Engineer: The target is a bacterial VapC family toxin from a type II toxin-antitoxin system.

Target sequence: MSGFVLDASAVIAELFDEPGADAVHEAIESGATMSAVNAAEVAAKLGADGWADAEVPLVFDGIDIVPFDLPHALLSGRYRQTTRHLGLGLGDRACLAAACLSQQTALTADRAWRSLVIEGVEIICIR

Starting nanobody: QVQLQESGGGLVQAGGSLRLSCAASGNTISDYITGWYRQAPGKEREFVAAILSTGRTLYADSVKGRFTISRDNAKNTVYLQMNSLKPEDTAVYYCASIGKEYWGQGTQVTVSS

Computed backbone of the complex, before any changes:
Amino acid sequence: MSGFVLDASAVIAELFDEPGADAVHEAIESGATMSAVNAAEVAAKLGADGWADAEVPLVFDGIDIVPFDLPHALLSGRYRQTTRHLGLGLGDRACLAAACLSQQTALTADRAWRSLVIEGVEIICIR
Amino acid sequence: QVQLQESGGGLVQAGGSLRLSCAASGNTISDYITGWYRQAPGKEREFVAAILSTGRTLYADSVKGRFTISRDNAKNTVYLQMNSLKPEDTAVYYCASIGKEYWGQGTQVTVSS
């Protein structure tokens, strides 16, 4: 499986051409996915930045949005203990859960994830 | 202050082609998400295409395969190549910096049958 699950920071980096944006762009072109929880975080960020409601969905074109169902919720809850030292929120843990359940690589722009080791989940930090 | 100026509109026969240009001043076009919108008489303005800073392109379903958005950073200009035009493509086409609310004044495209 060479697919990627993007967290909110990765998508934001691609949208605003932050360091590592090209790696995210390539992942999107190869069929990247994203948890609906992370999509909500991106939507909230864009709304706060003044994007019109009709413009917000455009940023997800080409990204397959994964529903946040009970298996994802339970695994996200389980990850709270293993990620407590980094203070990761629900969105971060939802991304990790999606990566685990789909056997795909989590792709993030959050440098805090560089020290994160989750059994069965490969993590790539783009910067 | 950012200014966007559209050009290239006109009258064209169905099946024909036009290329619209959006020249930007007061900014570097590649730092922004630049898009095209259109508005036909009596209709809501609708999204047509956009190009992200990374070069990722987005298209409305109604224009996929017929329209191509591109950017020339040296000229600080975004283009919309419109092929296989249909009468339903008739509209005023607006260039915009998405998320920043900078809009051009629009250029008319009329496709005759």

Analyst: All structures and outcomes here are a structural model's predictions, plausible but not verified by measurement.

Engineer: Numbering sequentially along each chain, what do S53R in the nanobody's CDR2 and I98Y in CDR3 do together?

Analyst: The pair is predicted to be deleterious. In the parent, S53 rests against target D17, and I98 against target W51 and E55. The variant has no reliable placement on the target. Both replacements are bulkier, but their effects cannot be separated.

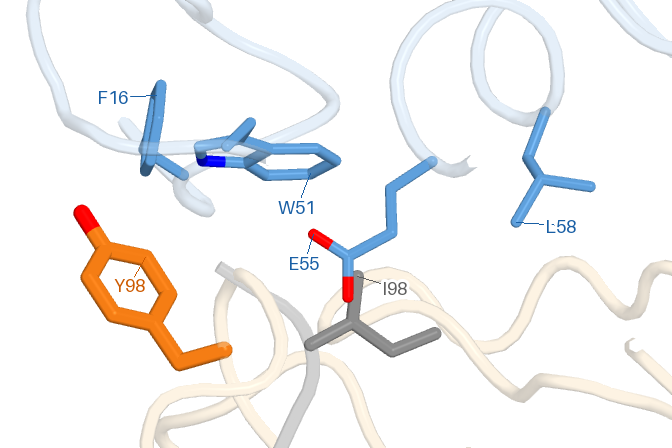
I98Y laid onto the parent's pose near target F16, W51, E55 and L58, with the old side chain gray, the new one orange and target residues blue. The close-ups each come from a single predicted structure, whose polar contacts are dashed; only those that persist from model to model count as bonds in the text.

Engineer: What about G99I, in CDR3?

Analyst: It ranks lower. G99 only grazes target D49, W51 and E55, and with isoleucine the model cannot settle on a binding mode. Those faint contacts do little to explain the result.

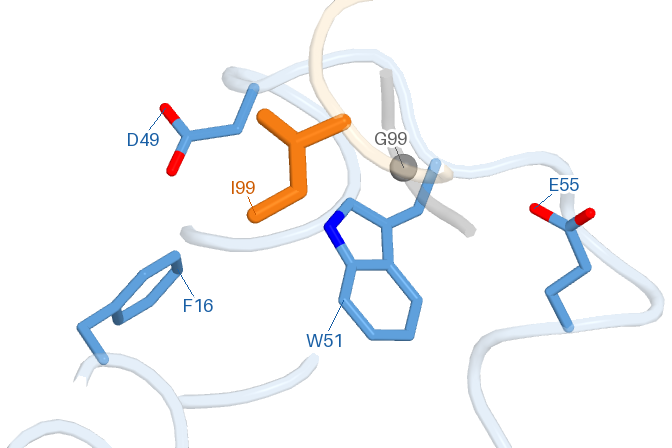
G99I with target F16, D49, W51 and E55.

Engineer: And the nanobody's L58Y, in CDR2?

Analyst: This is expected to hurt. The leucine lies against the target's own L58 and D61, whereas tyrosine leaves the complex uncertain. A longer, rigid ring may fit this spot poorly.

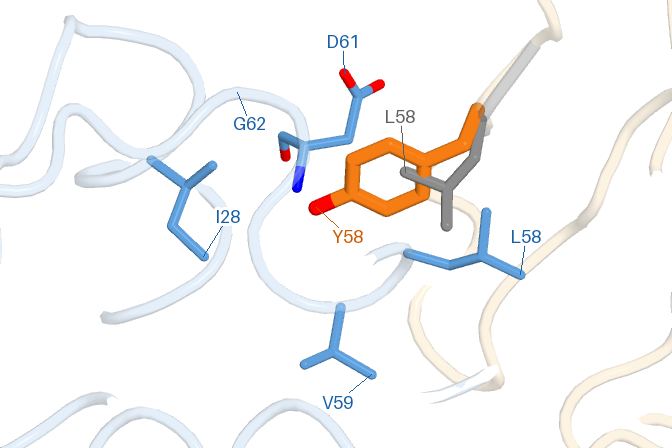
Nanobody L58Y on the parent's pose, near target I28, L58, V59 and D61.

Engineer: How does R56W in CDR2 fare with I98F?

Analyst: The variant comes out behind in the prediction. R56 forms a salt bridge with target E14, leans on H25 and I28, and hydrogen bonds to the backbone of V59 and D61. Tryptophan cannot supply that charge, and no dependable pose emerges. I98F also alters the side chain facing target W51 and E55, so either could be responsible.

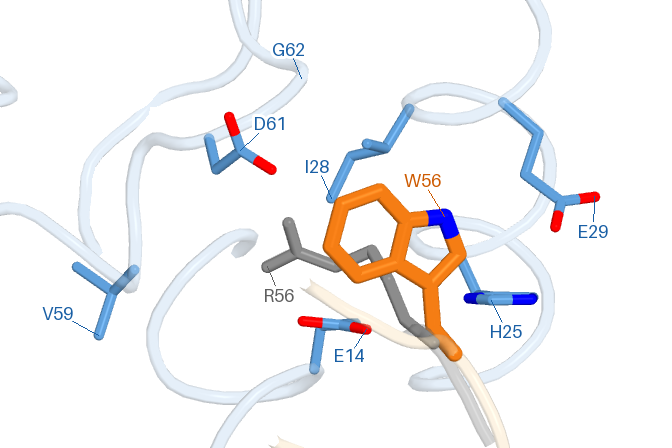
R56W on the parent's pose, near target E14, H25, I28, V59 and D61.

Engineer: What does S53V do?

Analyst: It is computed to be unfavorable. Serine's contact with target D17 gives way to an unresolved interface. Valine may be a poor trade beside an aspartate, removing a hydroxyl while adding little reach.

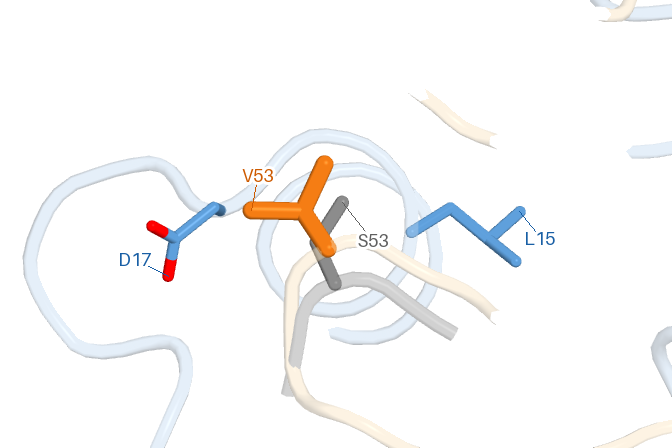
S53V with target L15 and D17.

Engineer: Suppose R56N is combined with I98V.

Analyst: That ranks lower, and its docking is uncertain. Asparagine lacks the charge and length with which arginine reaches target E14 and the backbone of V59 and D61. Valine offers less surface to target W51. Either loss could matter.

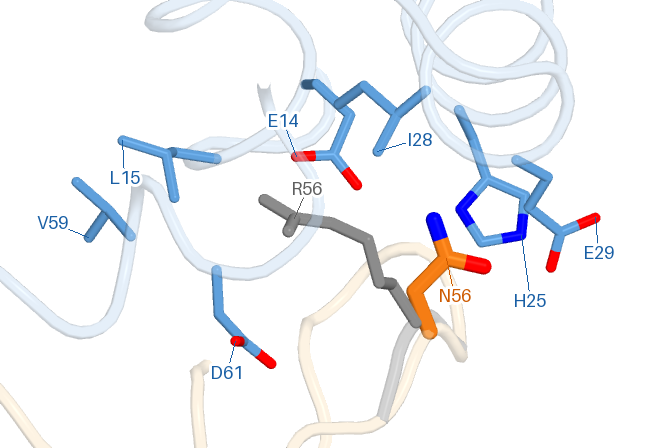
R56N on the parent's pose, near target E14, H25, I28, V59 and D61.

Engineer: And R56Y with the nanobody's L58F?

Analyst: Together they are predicted to be deleterious. Rings replace both the arginine paired with target E14 and the leucine against target L58 and D61. The model finds no convincing arrangement, and neither mutation can be singled out.

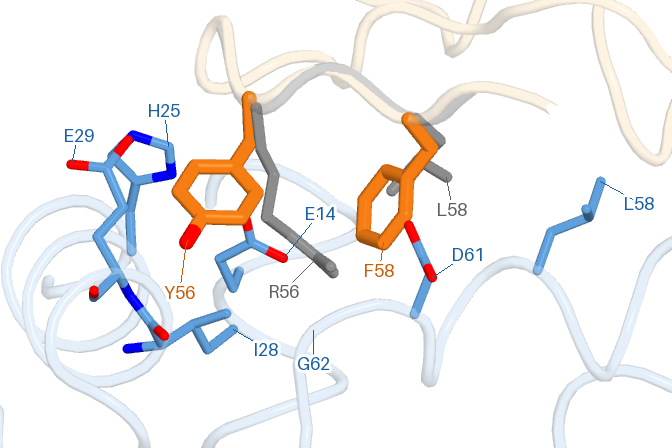
Nanobody R56Y and L58F on the parent's pose, near target E14, H25, I28, L58 and D61.

Engineer: How about S53W?

Analyst: Tryptophan comes out behind in the prediction. Its double ring may be too broad for the place serine occupies beside target D17, though without a trustworthy pose that is only an inference.

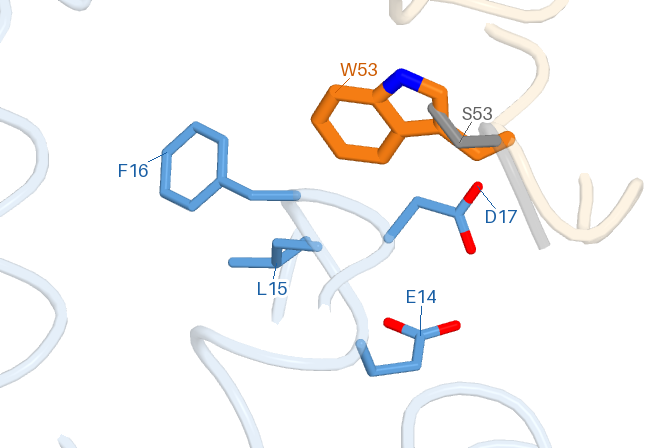
S53W with target E14, L15, F16 and D17.

Engineer: What happens with I33V, in CDR1?

Analyst: It is expected to hurt. I33 sits against target W51, and the valine variant cannot be placed with confidence. Removing a methyl group may loosen the hydrophobic fit against that ring.

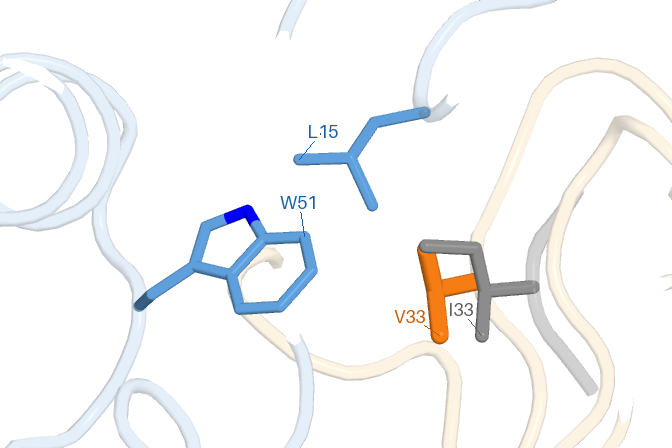
I33V with target L15 and W51.

Engineer: And S53Y?

Analyst: This is predicted to be beneficial, and the variant becomes the parent. Tyrosine keeps the contact with target D17 and extends to F16. A single flat ring seems to reach this hydrophobic neighbor without the bulk of tryptophan.

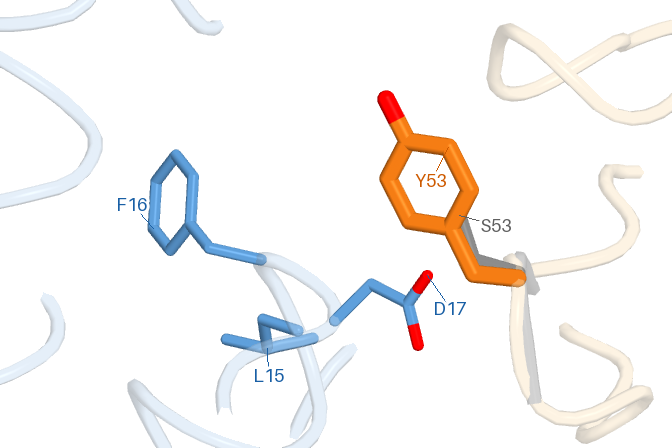
S53Y with target L15, F16 and D17.

Engineer: What do T54L and Y59M, both in CDR2, do on that background?

Analyst: The variant ranks far higher, and both mutations are carried forward. T54 hydrogen bonds to target E14 and H25 and touches A21. Leucine gives up those bonds and nestles against A21 and H25, while R56 loses its contact with H25 and its bond to the D61 backbone. Nanobody residue 59 only skims target L58, before and after. Nonpolar contact along the helix may outweigh the lost bonds, but this variant alone cannot apportion credit.

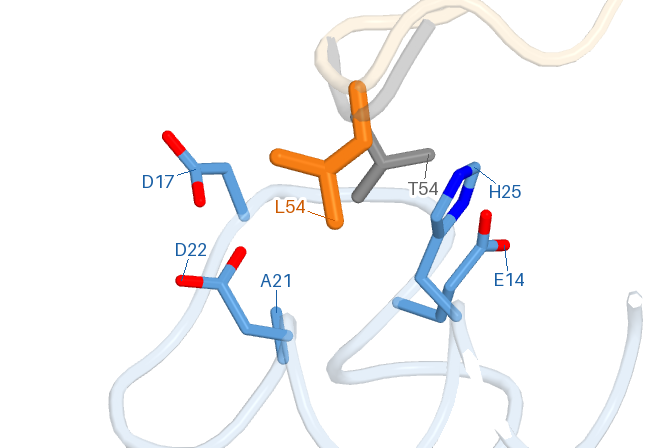
T54L with target E14, D17, A21, D22 and H25.

Engineer: What about Y53P together with L54T?

Analyst: That is computed to be strongly unfavorable. In this parent Y53 covers target L15, F16 and D17, while proline retains only D17. Threonine restores a hydrogen bond to target E14, and R56 regains H25 and the D61 backbone. These gains apparently cannot offset replacing the ring and the leucine, and proline may also strain the loop.

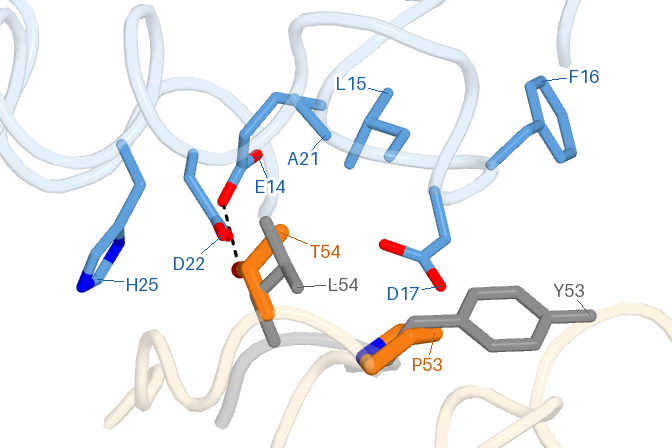
Y53P and L54T with target L15, F16, D17, A21 and H25.

Engineer: And Y53V alone?

Analyst: It comes out far behind in the prediction. Valine loses target F16 and merely brushes L15 and D17. Nanobody R56 and L58 pick up contacts with target D61, but framework Y37 and F47 lose target E55, and nanobody L58 loses target V59. The ring therefore seems to help seat the wider interface.

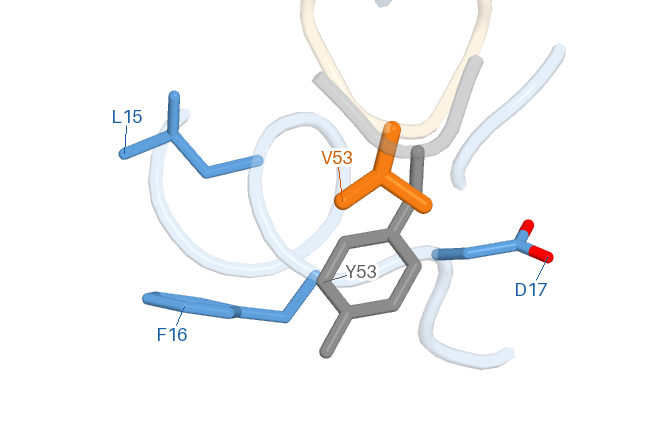
Y53V with target L15, F16 and D17.

Engineer: How does Y53R fare with K100Q, in CDR3?

Analyst: The pair ranks lower. Arginine still lies along target F16 and D17 and hydrogen bonds to the F16 backbone, but it loses L15. Nanobody L54 gains contact with target E14 and D17. Neither residue at position 100 engages the target consistently. Losing the ring is a plausible cause, although K100Q may contribute.

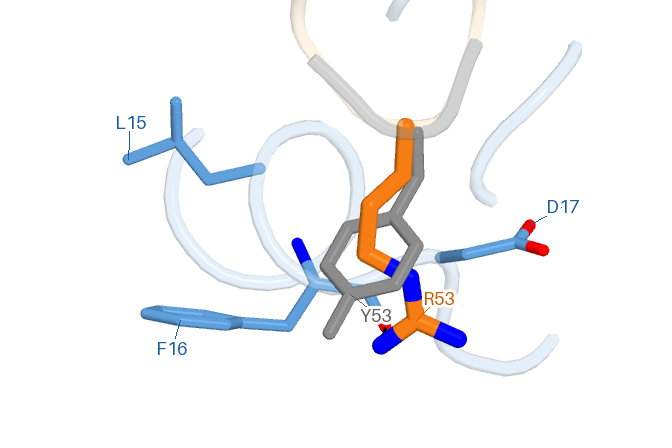
Y53R with target L15, F16 and D17.

Engineer: What does L54T do by itself?

Analyst: The reversion is predicted to be deleterious. Threonine keeps target A21 and H25, hydrogen bonds to E14, and bonds through its backbone to H25. R56 again recovers H25 and the D61 backbone. Since M59 stays in place, this isolates a contribution from leucine, whose larger nonpolar surface probably suits the helix better than the extra hydrogen bonds do.

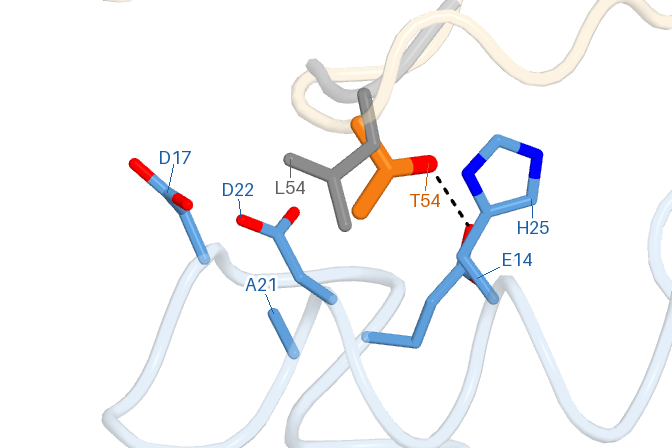
L54T with target E14, D17, A21, D22 and H25.

Engineer: And G99I on the current parent?

Analyst: Here it is computed to be favorable, so it joins the parent. Glycine has no consistent target contact, and isoleucine only lightly meets target D49, G50 and W51. However, neighboring K100 gains a salt bridge with target E55, so the benefit may come from repositioning CDR3. The same mutation ranks lower in the starting nanobody, suggesting that it depends on the intervening CDR2 changes.

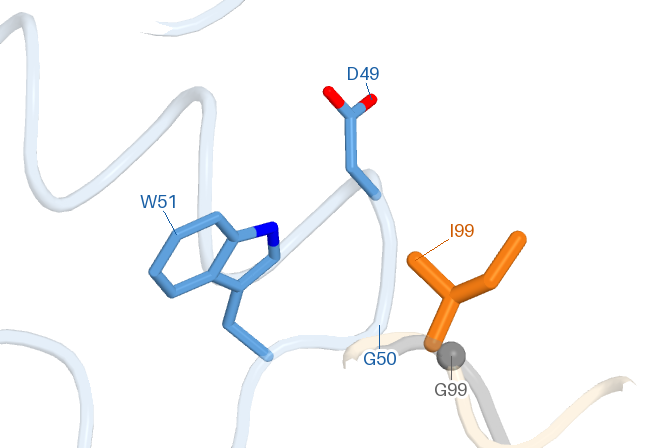
G99I with target D49, G50 and W51.

Engineer: What about Y53F?

Analyst: It is predicted to be neutral, and the parent keeps tyrosine. Both rings rest against target F16 and D17, which suggests that the hydroxyl adds little.

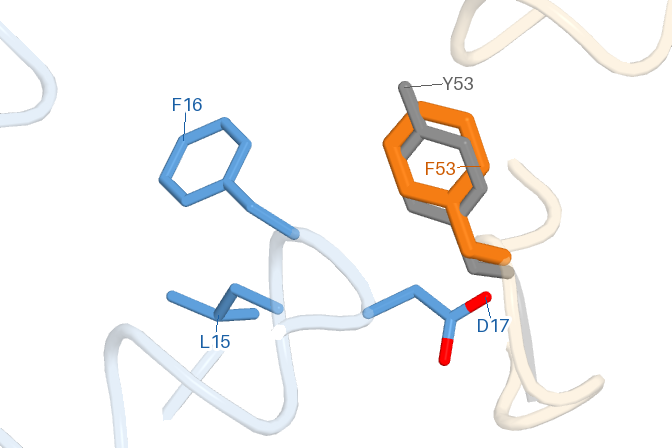
Y53F with target L15, F16 and D17.

Engineer: And L54P?

Analyst: Proline is expected to hurt badly. Leucine's fit against target A21 and H25 gives way to an uncertain complex. Proline has less reach and restricts the backbone, which may distort CDR2.

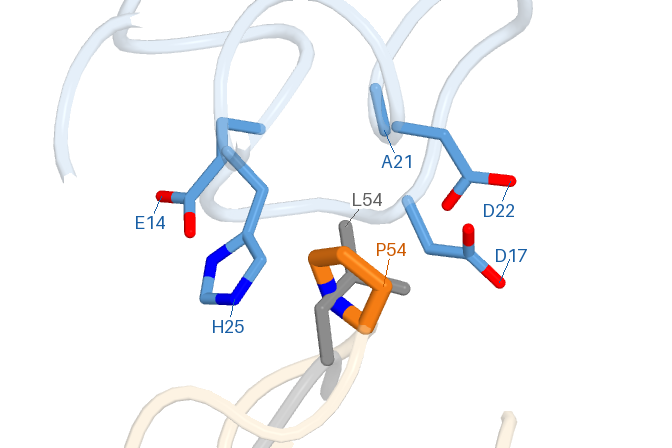
L54P with target E14, D17, A21, D22 and H25.

Engineer: What does R56S do?

Analyst: It ranks far lower, with no reliable pose. The parent's arginine pairs with target E14, lies against I28 and hydrogen bonds to the V59 backbone. Serine is too short to span these and has no charge. This single mutation supports R56 as an anchor.

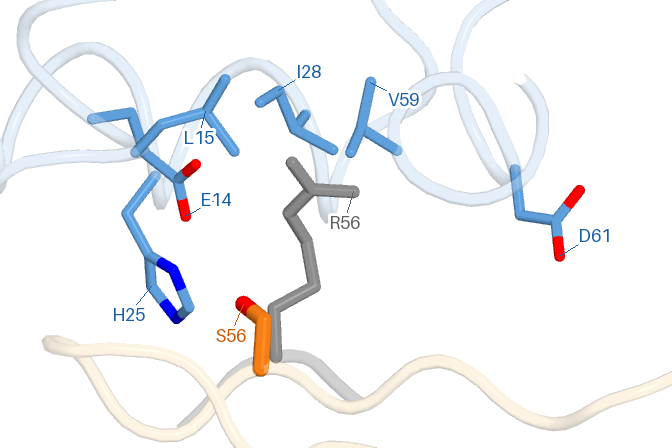
R56S on the parent's pose, near target E14, H25, I28, V59 and D61.

Engineer: Which design is best overall?

Analyst: The one carrying S53Y, T54L, Y59M and G99I. It ranks far higher than the start, and its interface is predicted with confidence.

Final nanobody: QVQLQESGGGLVQAGGSLRLSCAASGNTISDYITGWYRQAPGKEREFVAAILYLGRTLMADSVKGRFTISRDNAKNTVYLQMNSLKPEDTAVYYCASIIKEYWGQGTQVTVSS

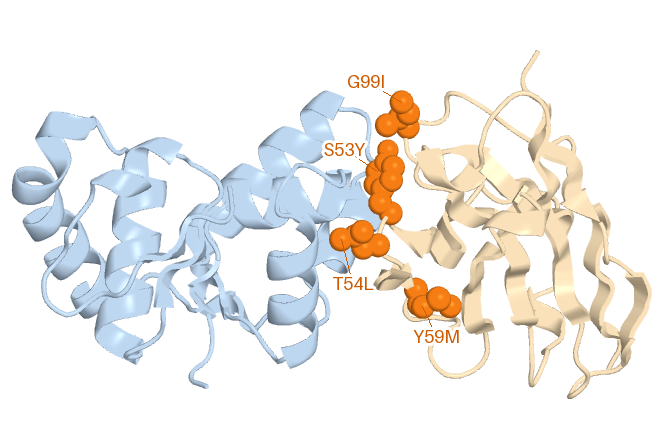
The final complex, with the target pale blue, the nanobody pale orange and side chains that differ from the start as orange spheres.

Engineer: What does this target want from a binder?

Analyst: In CDR2, the predictions favor tyrosine or phenylalanine at 53 against target F16 and D17, leucine at 54 against A21 and H25, and arginine at 56 to pair with E14 and reach the V59 backbone. Nanobody L52 adds contact with target L15.

Around target W51, they favor keeping the nanobody's aliphatic I33, L58 and I98, although I98 is only ever changed alongside another residue. Framework F47 meets target E55 and L58, and framework Y37 hydrogen bonds to E55. Nanobody K100 and K64 form salt bridges with target E55 and D61, respectively. Isoleucine at 99 is favored only with the improved CDR2, and the value of M59 by itself is unknown.

The predictions argue against valine or tryptophan at 53, threonine or proline at 54, giving up R56, tyrosine at 58, and shortening I33 to valine. They also caution against choosing a residue just for its extra hydrogen bonds, since at 54 the nonpolar side chain comes out ahead.